The starting design is a 119-residue nanobody set against HypC, a hydrogenase formation protein from the Asgard group, with its three CDR loops and part of its framework facing the target's strands and neighboring loops. All structures here are computed, and every effect on binding comes from a model's assessment of the interface, with nothing measured.

Target: MCLAIPGLVCEIISEKRVMVDITGVRREADTSLLEEPLDVGDYVLVHTGFIIQKLDPEQAKEDLKLWDEILSS

Starting binder: QVQLVESGGGLVQPGGSLRLSCAASGSISHFVLMGWYRQAPGEQRESVASMLEGGSTLYADSVKGRFTISRDNAKNTVALQMNSLKPEDTAVYYCHAVSIDDDHASKYWGQGTQVTVSS

This is the structural model for those sequences.
């Protein structure tokens, strides 16, 4: 639990909750810390169930590649 | 509470440099994220640079290579070194921080510091 993990928004559940795909696992995440709106397909950083930052797609893909390599080893 | 205090703004010529600093005070001793947003007149507030407690950094495309965020964990401070400043960097710059404790999350904003890049 301690580090922020990148994920992909795959469903808008409500005004303050979305479903995020994190390394192949779907989890609900709280959006109340964000100032920006989210849409399906946006990349985000998730910390302990909260979305703390919206990510640039290019940076998100690089971060996810690194995470995938770590988890596959 | 937590108070975020910015410093270092001012007037500078294009191509110049400024260093912004933000100090956090209060009862919360750690943040999962500290960083900077900016807002120009008539525009929405946008993220400029962020640093996570693990040391990872995020930058807006428009500032990559010119701005560098750094953090002093011992003092709960974050700084933004702004080089090669352009007129489009003119904005109020806000310090921003996020704290998460178990099931409680809070976001914090400073009052803002004006940066003006003009000849």
């Amino acid at each position: 639990m301690c580090l922020a993990i990148p994920g992909l928004v795959c469903e808008i559940i409500s005004e303050k909750r979305v479903m995020v795909d994190i390394t192949g696992v779907r989890r609900e995440a709280d959006t109340s810390l964000l100032e920006e709106p989210l849409d399906v397909g946006d990349y985000v950083l998730v910390h302990t169930g909260f979305i703390i930052q919206k990510l640039d797609p290019e940076q998100a893909k690089e971060d996810l590649k690194l995470w995938d390599e770590i988890l596959s080893s | 509470q937590v108070q975020l205090v910015e410093s270092g703004g001012g007037l500078v010529q294009p191509g110049g440099s400024l260093r912004l600093s933000c100090a956090a005070s209060g009862s919360i001793s750690h943040f999962v994220l500290m960083g900077w947003y900016r807002q120009a007149p008539g525009e929405q507030r946008e993220s400029v640079a962020s640093m996570l407690e693990g040391g990872s950094t995020l930058y807006a495309d428009s500032v990559k290579g010119r701005f560098t965020i750094s953090r002093d964990n011992a003092k709960n401070t974050v700084a933004l070194q702004m080089n090669s400043l352009k007129p489009e960097d003119t904005a109020v710059y806000y310090c921003h921080a996020v704290s998460i404790d178990d099931d409680h999350a809070s976001k914090y904003w400073g009052q803002g510091t004006q940066v003006t890049v003009s000849s």

Numbering runs sequentially along each chain and follows no antibody scheme. In the binder's CDR1, Val32 rests on target His47 and Leu33 on target Ile52. In CDR2, Ser50 hydrogen-bonds to target Gln53, Leu52 meets target Leu45, and Leu58 lies across target Gln53, Leu55 and Gln59. In CDR3, Ile100 and Ala105 share target Leu33 and Phe50, while Lys107 forms a salt bridge with target Glu35. Each step mutates the baseline, meaning the best design so far, and mutations always refer to the binder.

If Ala105Gly is applied, binding is predicted to go up. This CDR3 alanine sits against target Leu33 and Phe50, which glycine only brushes, while framework Tyr37 gains contact with target Glu36. Removing a methyl group may let the loop bend or settle more comfortably. Gly105 joins the baseline.

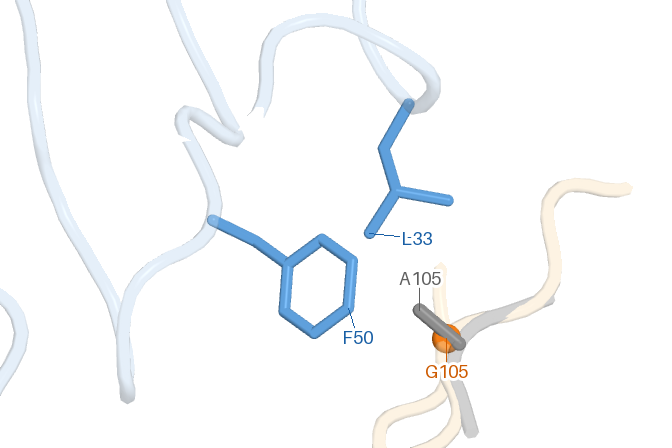
Ala105Gly beside target Leu33 and Phe50, with the old side chain in gray, the new one in orange and target residues in blue. These views use one predicted model apiece and draw its polar contacts as dashes; the discussion ignores those that don't recur across predictions.

The affinity of Val32Asn + Ile100Glu + Asp103Met is estimated to be far lower than the baseline's. Val32 normally meets target His47, Ile100 covers target Leu33, His47 and Phe50, and Asp103 grazes Phe50. The variant has no reliable docked position. Bringing an amide and a charge to a largely nonpolar surface is a plausible cause, though the mutations cannot be judged separately.

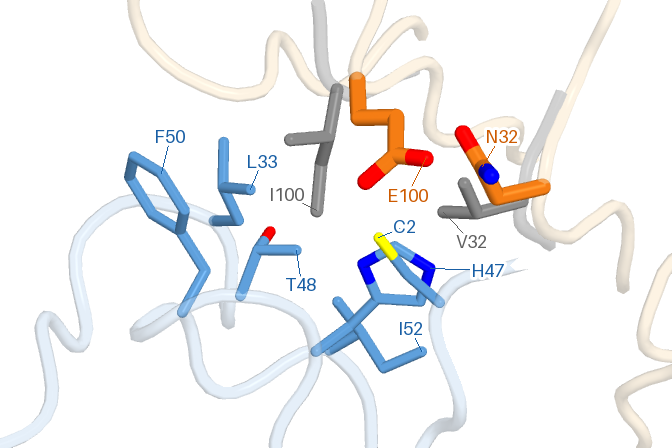
Ile100Glu and Val32Asn, laid onto the earlier pose, near target Leu33, His47, Phe50 and Ile52.

With Leu58Asp, predicted binding stays about level. Aspartate gives up the leucine's packing along target Gln53, Leu55 and Gln59, keeping only a faint touch on Gln53. Elsewhere, binder Leu33 leaves target Ile52 and binder Ser47 loses its hydrogen bond to Gln53. Binder Tyr37 shifts from target Glu36 to Glu35, where Lys107 also packs closer. These changes may offset one another, and the baseline keeps Leu58.

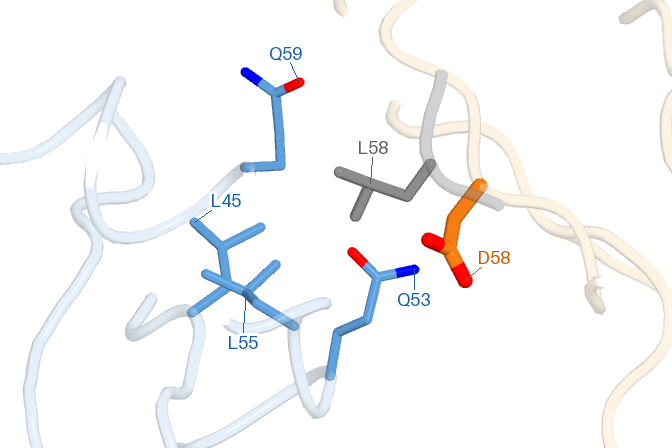
Leu58Asp near target Leu45, Gln53, Leu55 and Gln59.

Val98Ile against the baseline gives the predicted advantage to the variant. The CDR3 valine hardly reaches target Leu33 and Ile52, whereas isoleucine, one carbon larger, packs against both. Binder Val32 also gains contact with Ile52. The extra carbon probably fills a small hydrophobic gap, and Ile98 is carried forward.

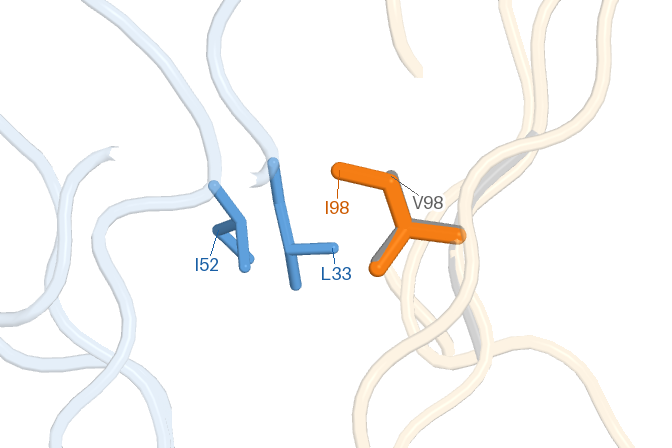
Val98Ile with target Leu33 and Ile52.

The binder with Leu52Ile + Gly105Arg + Ser106Phe should bind far less avidly than the baseline. Position 52 keeps its contact with target Leu45, and position 106 still only skims target Leu33. Arg105 adds packing on target Leu33 and Phe50 and a hydrogen bond to Thr48, but binder Ile100 loses Phe50 and binder Val32 loses target Ile52. A bulkier CDR3 may be making new contacts at the expense of better ones.

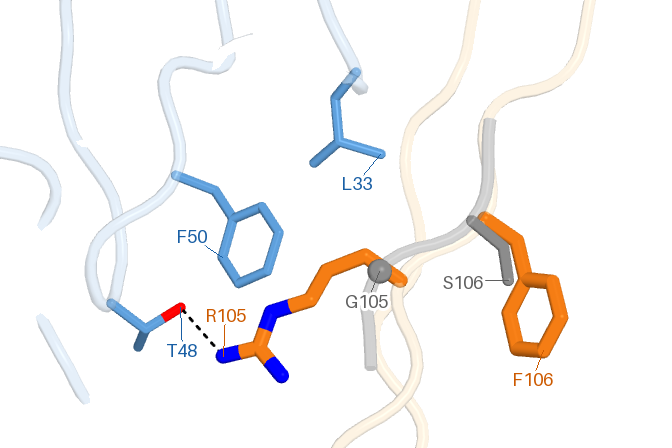
Gly105Arg and Ser106Phe near target Leu33, Thr48 and Phe50.

If Ile100Lys + Gly105Leu is applied, binding is expected to drop steeply. The model can no longer place the binder with confidence. Both positions face target Leu33 and Phe50, so the lysine's charge, the leucine's bulk or both could be disrupting that hydrophobic fit.

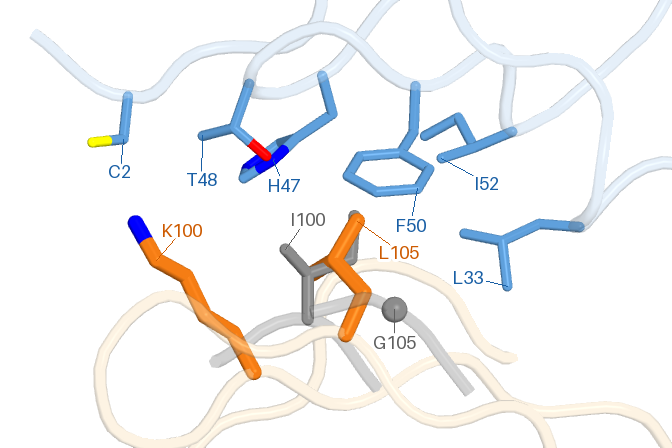
Ile100Lys and Gly105Leu near target Leu33, His47, Phe50 and Ile52.

For Glu53Met + Asp103Val, estimated affinity is lower than the baseline's. Glu53 in CDR2 hydrogen-bonds to target His47, while methionine finds no lasting partner. Valine at 103 is as marginal to target Phe50 as aspartate, and binder Val32 slips off target Ile52. The missing hydrogen bond is a likely contributor, although this pair does not isolate it.

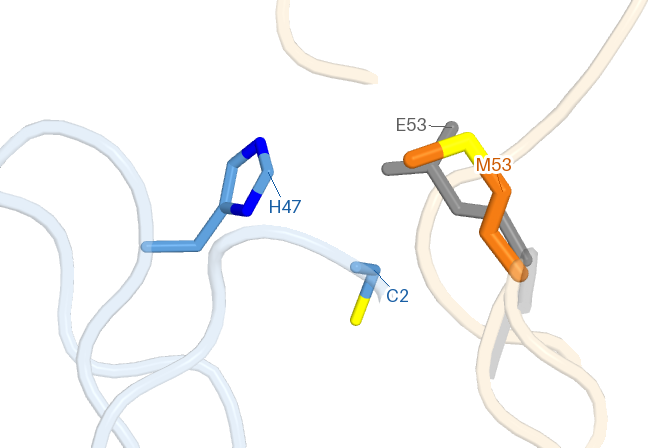
Glu53Met near target Cys2 and His47.

With Ser50Trp + Ile100Phe, predicted binding falls sharply. No dependable pose emerges. Tryptophan replaces the small hydroxyl that bonds to target Gln53, and phenylalanine puts a rigid ring where isoleucine fits among target Leu33, His47 and Phe50. Either could be too large for its site.

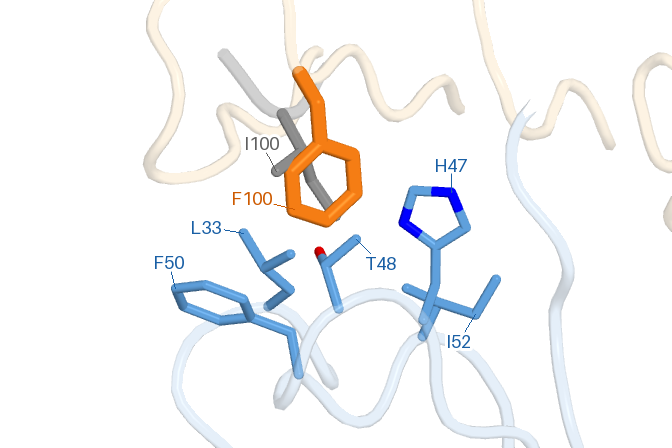
Ile100Phe among target Leu33, His47, Thr48, Phe50 and Ile52.

Between Leu52Asp + Leu58Tyr and the baseline, the prediction favors the variant. Asp52 retreats from the leucine's contact with target Leu45 and only lightly touches it and Ala4. Tyr58 now reaches target Leu45 and Gln59, keeping Leu55 but leaving Gln53, and binder Thr57 gains a backbone hydrogen bond to Gln59. The ring appears to take over the packing that position 52 gives up. Both mutations enter the baseline, with the credit undivided.

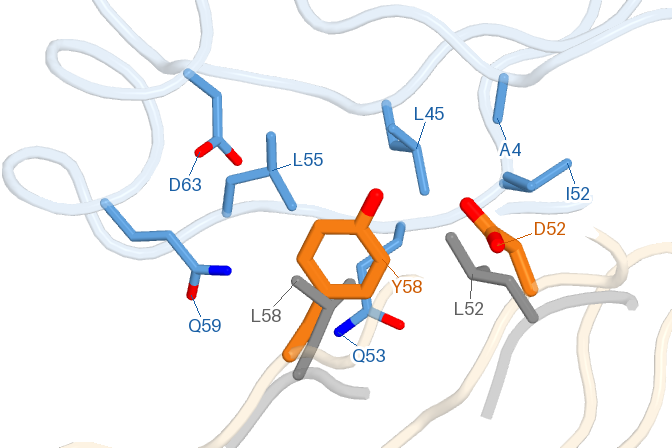
Leu58Tyr and Leu52Asp near target Ala4, Leu45, Leu55 and Gln59.

The Ile98Pro + Gly105Asn binder should hold the target much less tightly than the baseline. Its placement becomes uncertain. Proline removes the side chain that reaches target Leu33 and Ile52 and constrains the backbone, while asparagine adds a polar group beside target Leu33 and Phe50. Together they may distort CDR3.

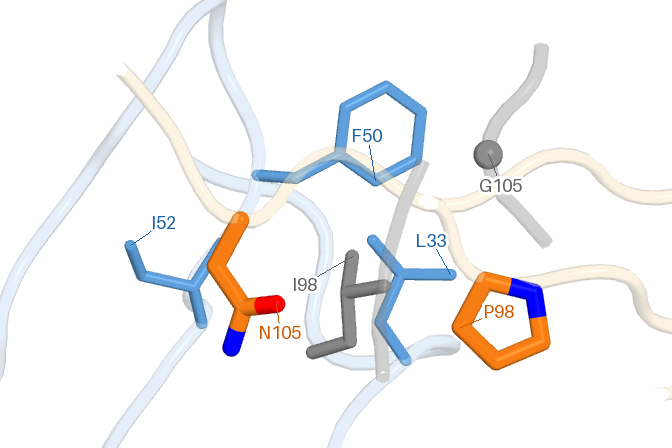
Ile98Pro and Gly105Asn near target Leu33, Phe50 and Ile52.

If Ile98Val + Lys107Gln is applied, modelled binding goes down. Valine again falls short of target Leu33 and Ile52, undoing the earlier gain. Gln107 keeps the lysine's hydrogen bond to the target Ser32 backbone and its contact with Leu33, but trades the Glu35 salt bridge for a neutral hydrogen bond. Binder Tyr37 also loses a hydrogen bond to target Glu36, while Tyr58 picks up target Gln53. The valine alone could explain the decline, so the value of the charge remains open.

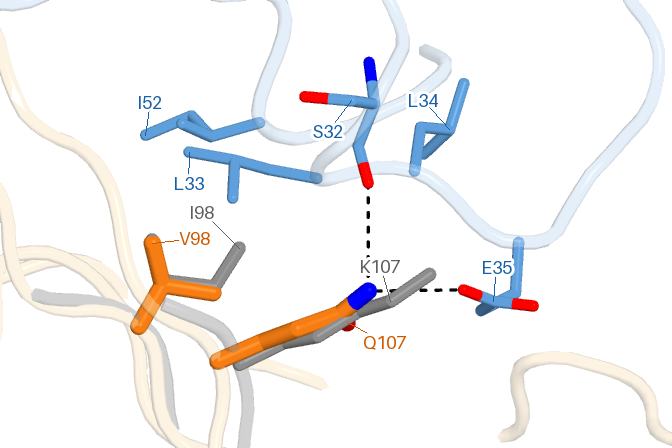
Lys107Gln and Ile98Val near target Ser32, Leu33, Glu35 and Ile52.

The affinity of Ser99Glu is estimated to be close to the baseline's. Although it lies between Ile98 and Ile100, position 99 makes no persistent target contact with either side chain. The added charge probably points away from the interface, and Ser99 stays.

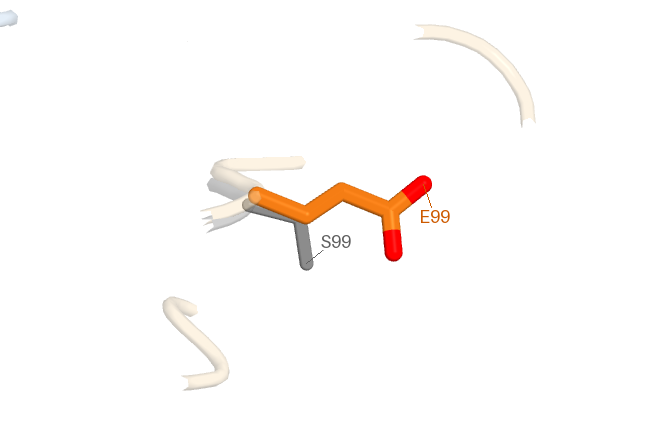
Ser99Glu, with no target residue close enough to draw.

With Phe31Leu + Glu53Asp + Asp101Tyr, predicted binding rises. The shorter Asp53 preserves the hydrogen bond to target His47, while positions 31 in CDR1 and 101 in CDR3 stay clear of the target before and after. The contacts do not explain this gain. All three mutations pass into the baseline.

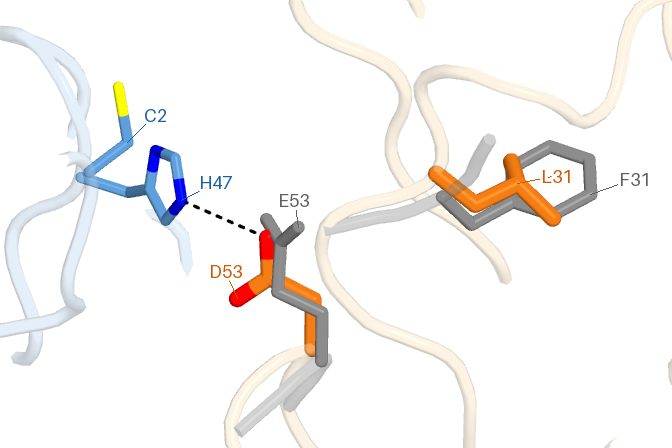
Glu53Asp and Phe31Leu, with target Cys2 and His47.

Setting Ile98Leu + Gly105Trp + Lys107Tyr against the baseline gives the baseline a large predicted advantage. The variant yields no trustworthy complex. All three positions border target Leu33, and the mutations alter the branching at 98, put the largest side chain in place of the smallest at 105, and remove the charge paired with target Glu35. Crowding is a reasonable suspicion.

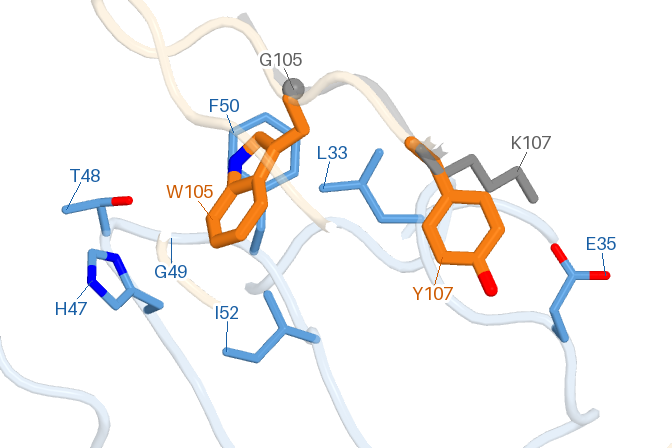
Lys107Tyr and Gly105Trp, laid onto the earlier pose, near target Leu33, Glu35 and Phe50.

The binder with Asp53Tyr should bind less avidly than the baseline. Tyrosine loses the hydrogen bond to target His47 and makes no stable contact in return. Binder Ser47 also loses its bond to target Gln53, which Tyr58 now leans on. This single mutation agrees with the methionine variant: both acids engage His47 and neither neutral replacement does, suggesting that a carboxylate suits this spot.

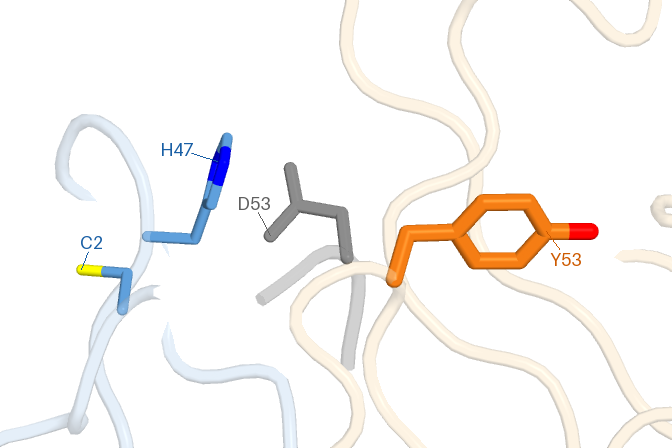
Asp53Tyr near target Cys2 and His47.

If Val32Pro + Tyr58Arg + Gly105Arg is applied, binding is predicted to fall a long way. The binder has no convincing placement. Proline replaces the valine on target His47 and Ile52, arginine replaces the ring on target Leu45 and Leu55, and position 105 becomes bulky. With all three CDRs disturbed, no single cause can be assigned.

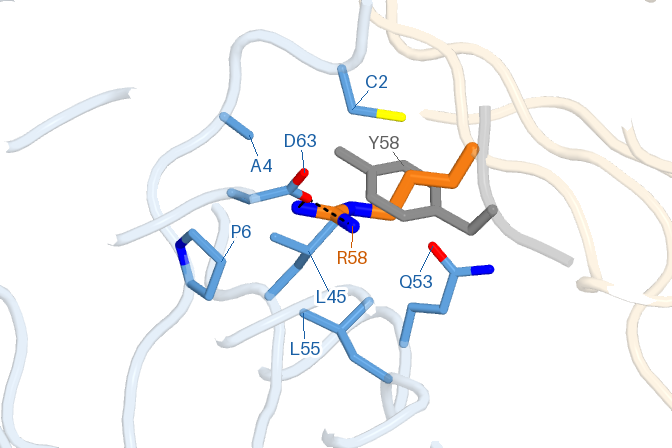
Tyr58Arg near target Leu45, Gln53, Leu55 and Asp63.

The best design overall carries Phe31Leu + Leu52Asp + Glu53Asp + Leu58Tyr + Val98Ile + Asp101Tyr + Ala105Gly. It is predicted to bind far better than the starting design, with moderate confidence in the modelled interface.

Final binder: QVQLVESGGGLVQPGGSLRLSCAASGSISHLVLMGWYRQAPGEQRESVASMDDGGSTYYADSVKGRFTISRDNAKNTVALQMNSLKPEDTAVYYCHAISIYDDHGSKYWGQGTQVTVSS

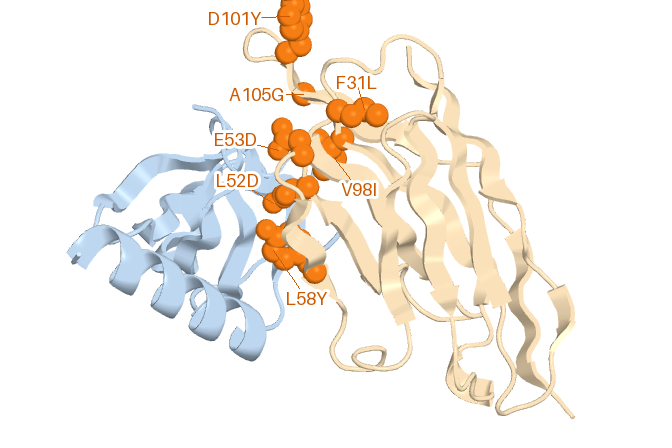
The whole final complex, with the target in pale blue, the binder in pale orange and side chains that differ from the start as orange spheres.

Against this target, the predictions favor closely fitted aliphatic side chains over the patch formed by target Leu33, His47, Phe50 and Ile52. Binder Val32, Leu33, Ile98 and Ile100 supply them, with isoleucine preferred to valine at 98. Next to them, glycine at 105 is preferred to alanine.

Around that core, the predictions favor an acid at binder position 53 for target His47, and Tyr58, paired with Asp52, over target Leu45 and Leu55. The best design also keeps binder Ser47 and Ser50 bonded to target Gln53, and the Thr57 backbone to Gln59. Binder Lys107, Tyr37 and Trp109 meet the acidic loop at target Glu35 and Glu36, and binder Lys64 pairs with target Asp56.

The predictions argue against losing the acid at 53, enlarging 105, or putting a charge or ring at 100. The last two warnings rest on combined mutations and are less certain, but they point the same way: this patch seems to favor a snug hydrophobic fit over added bulk.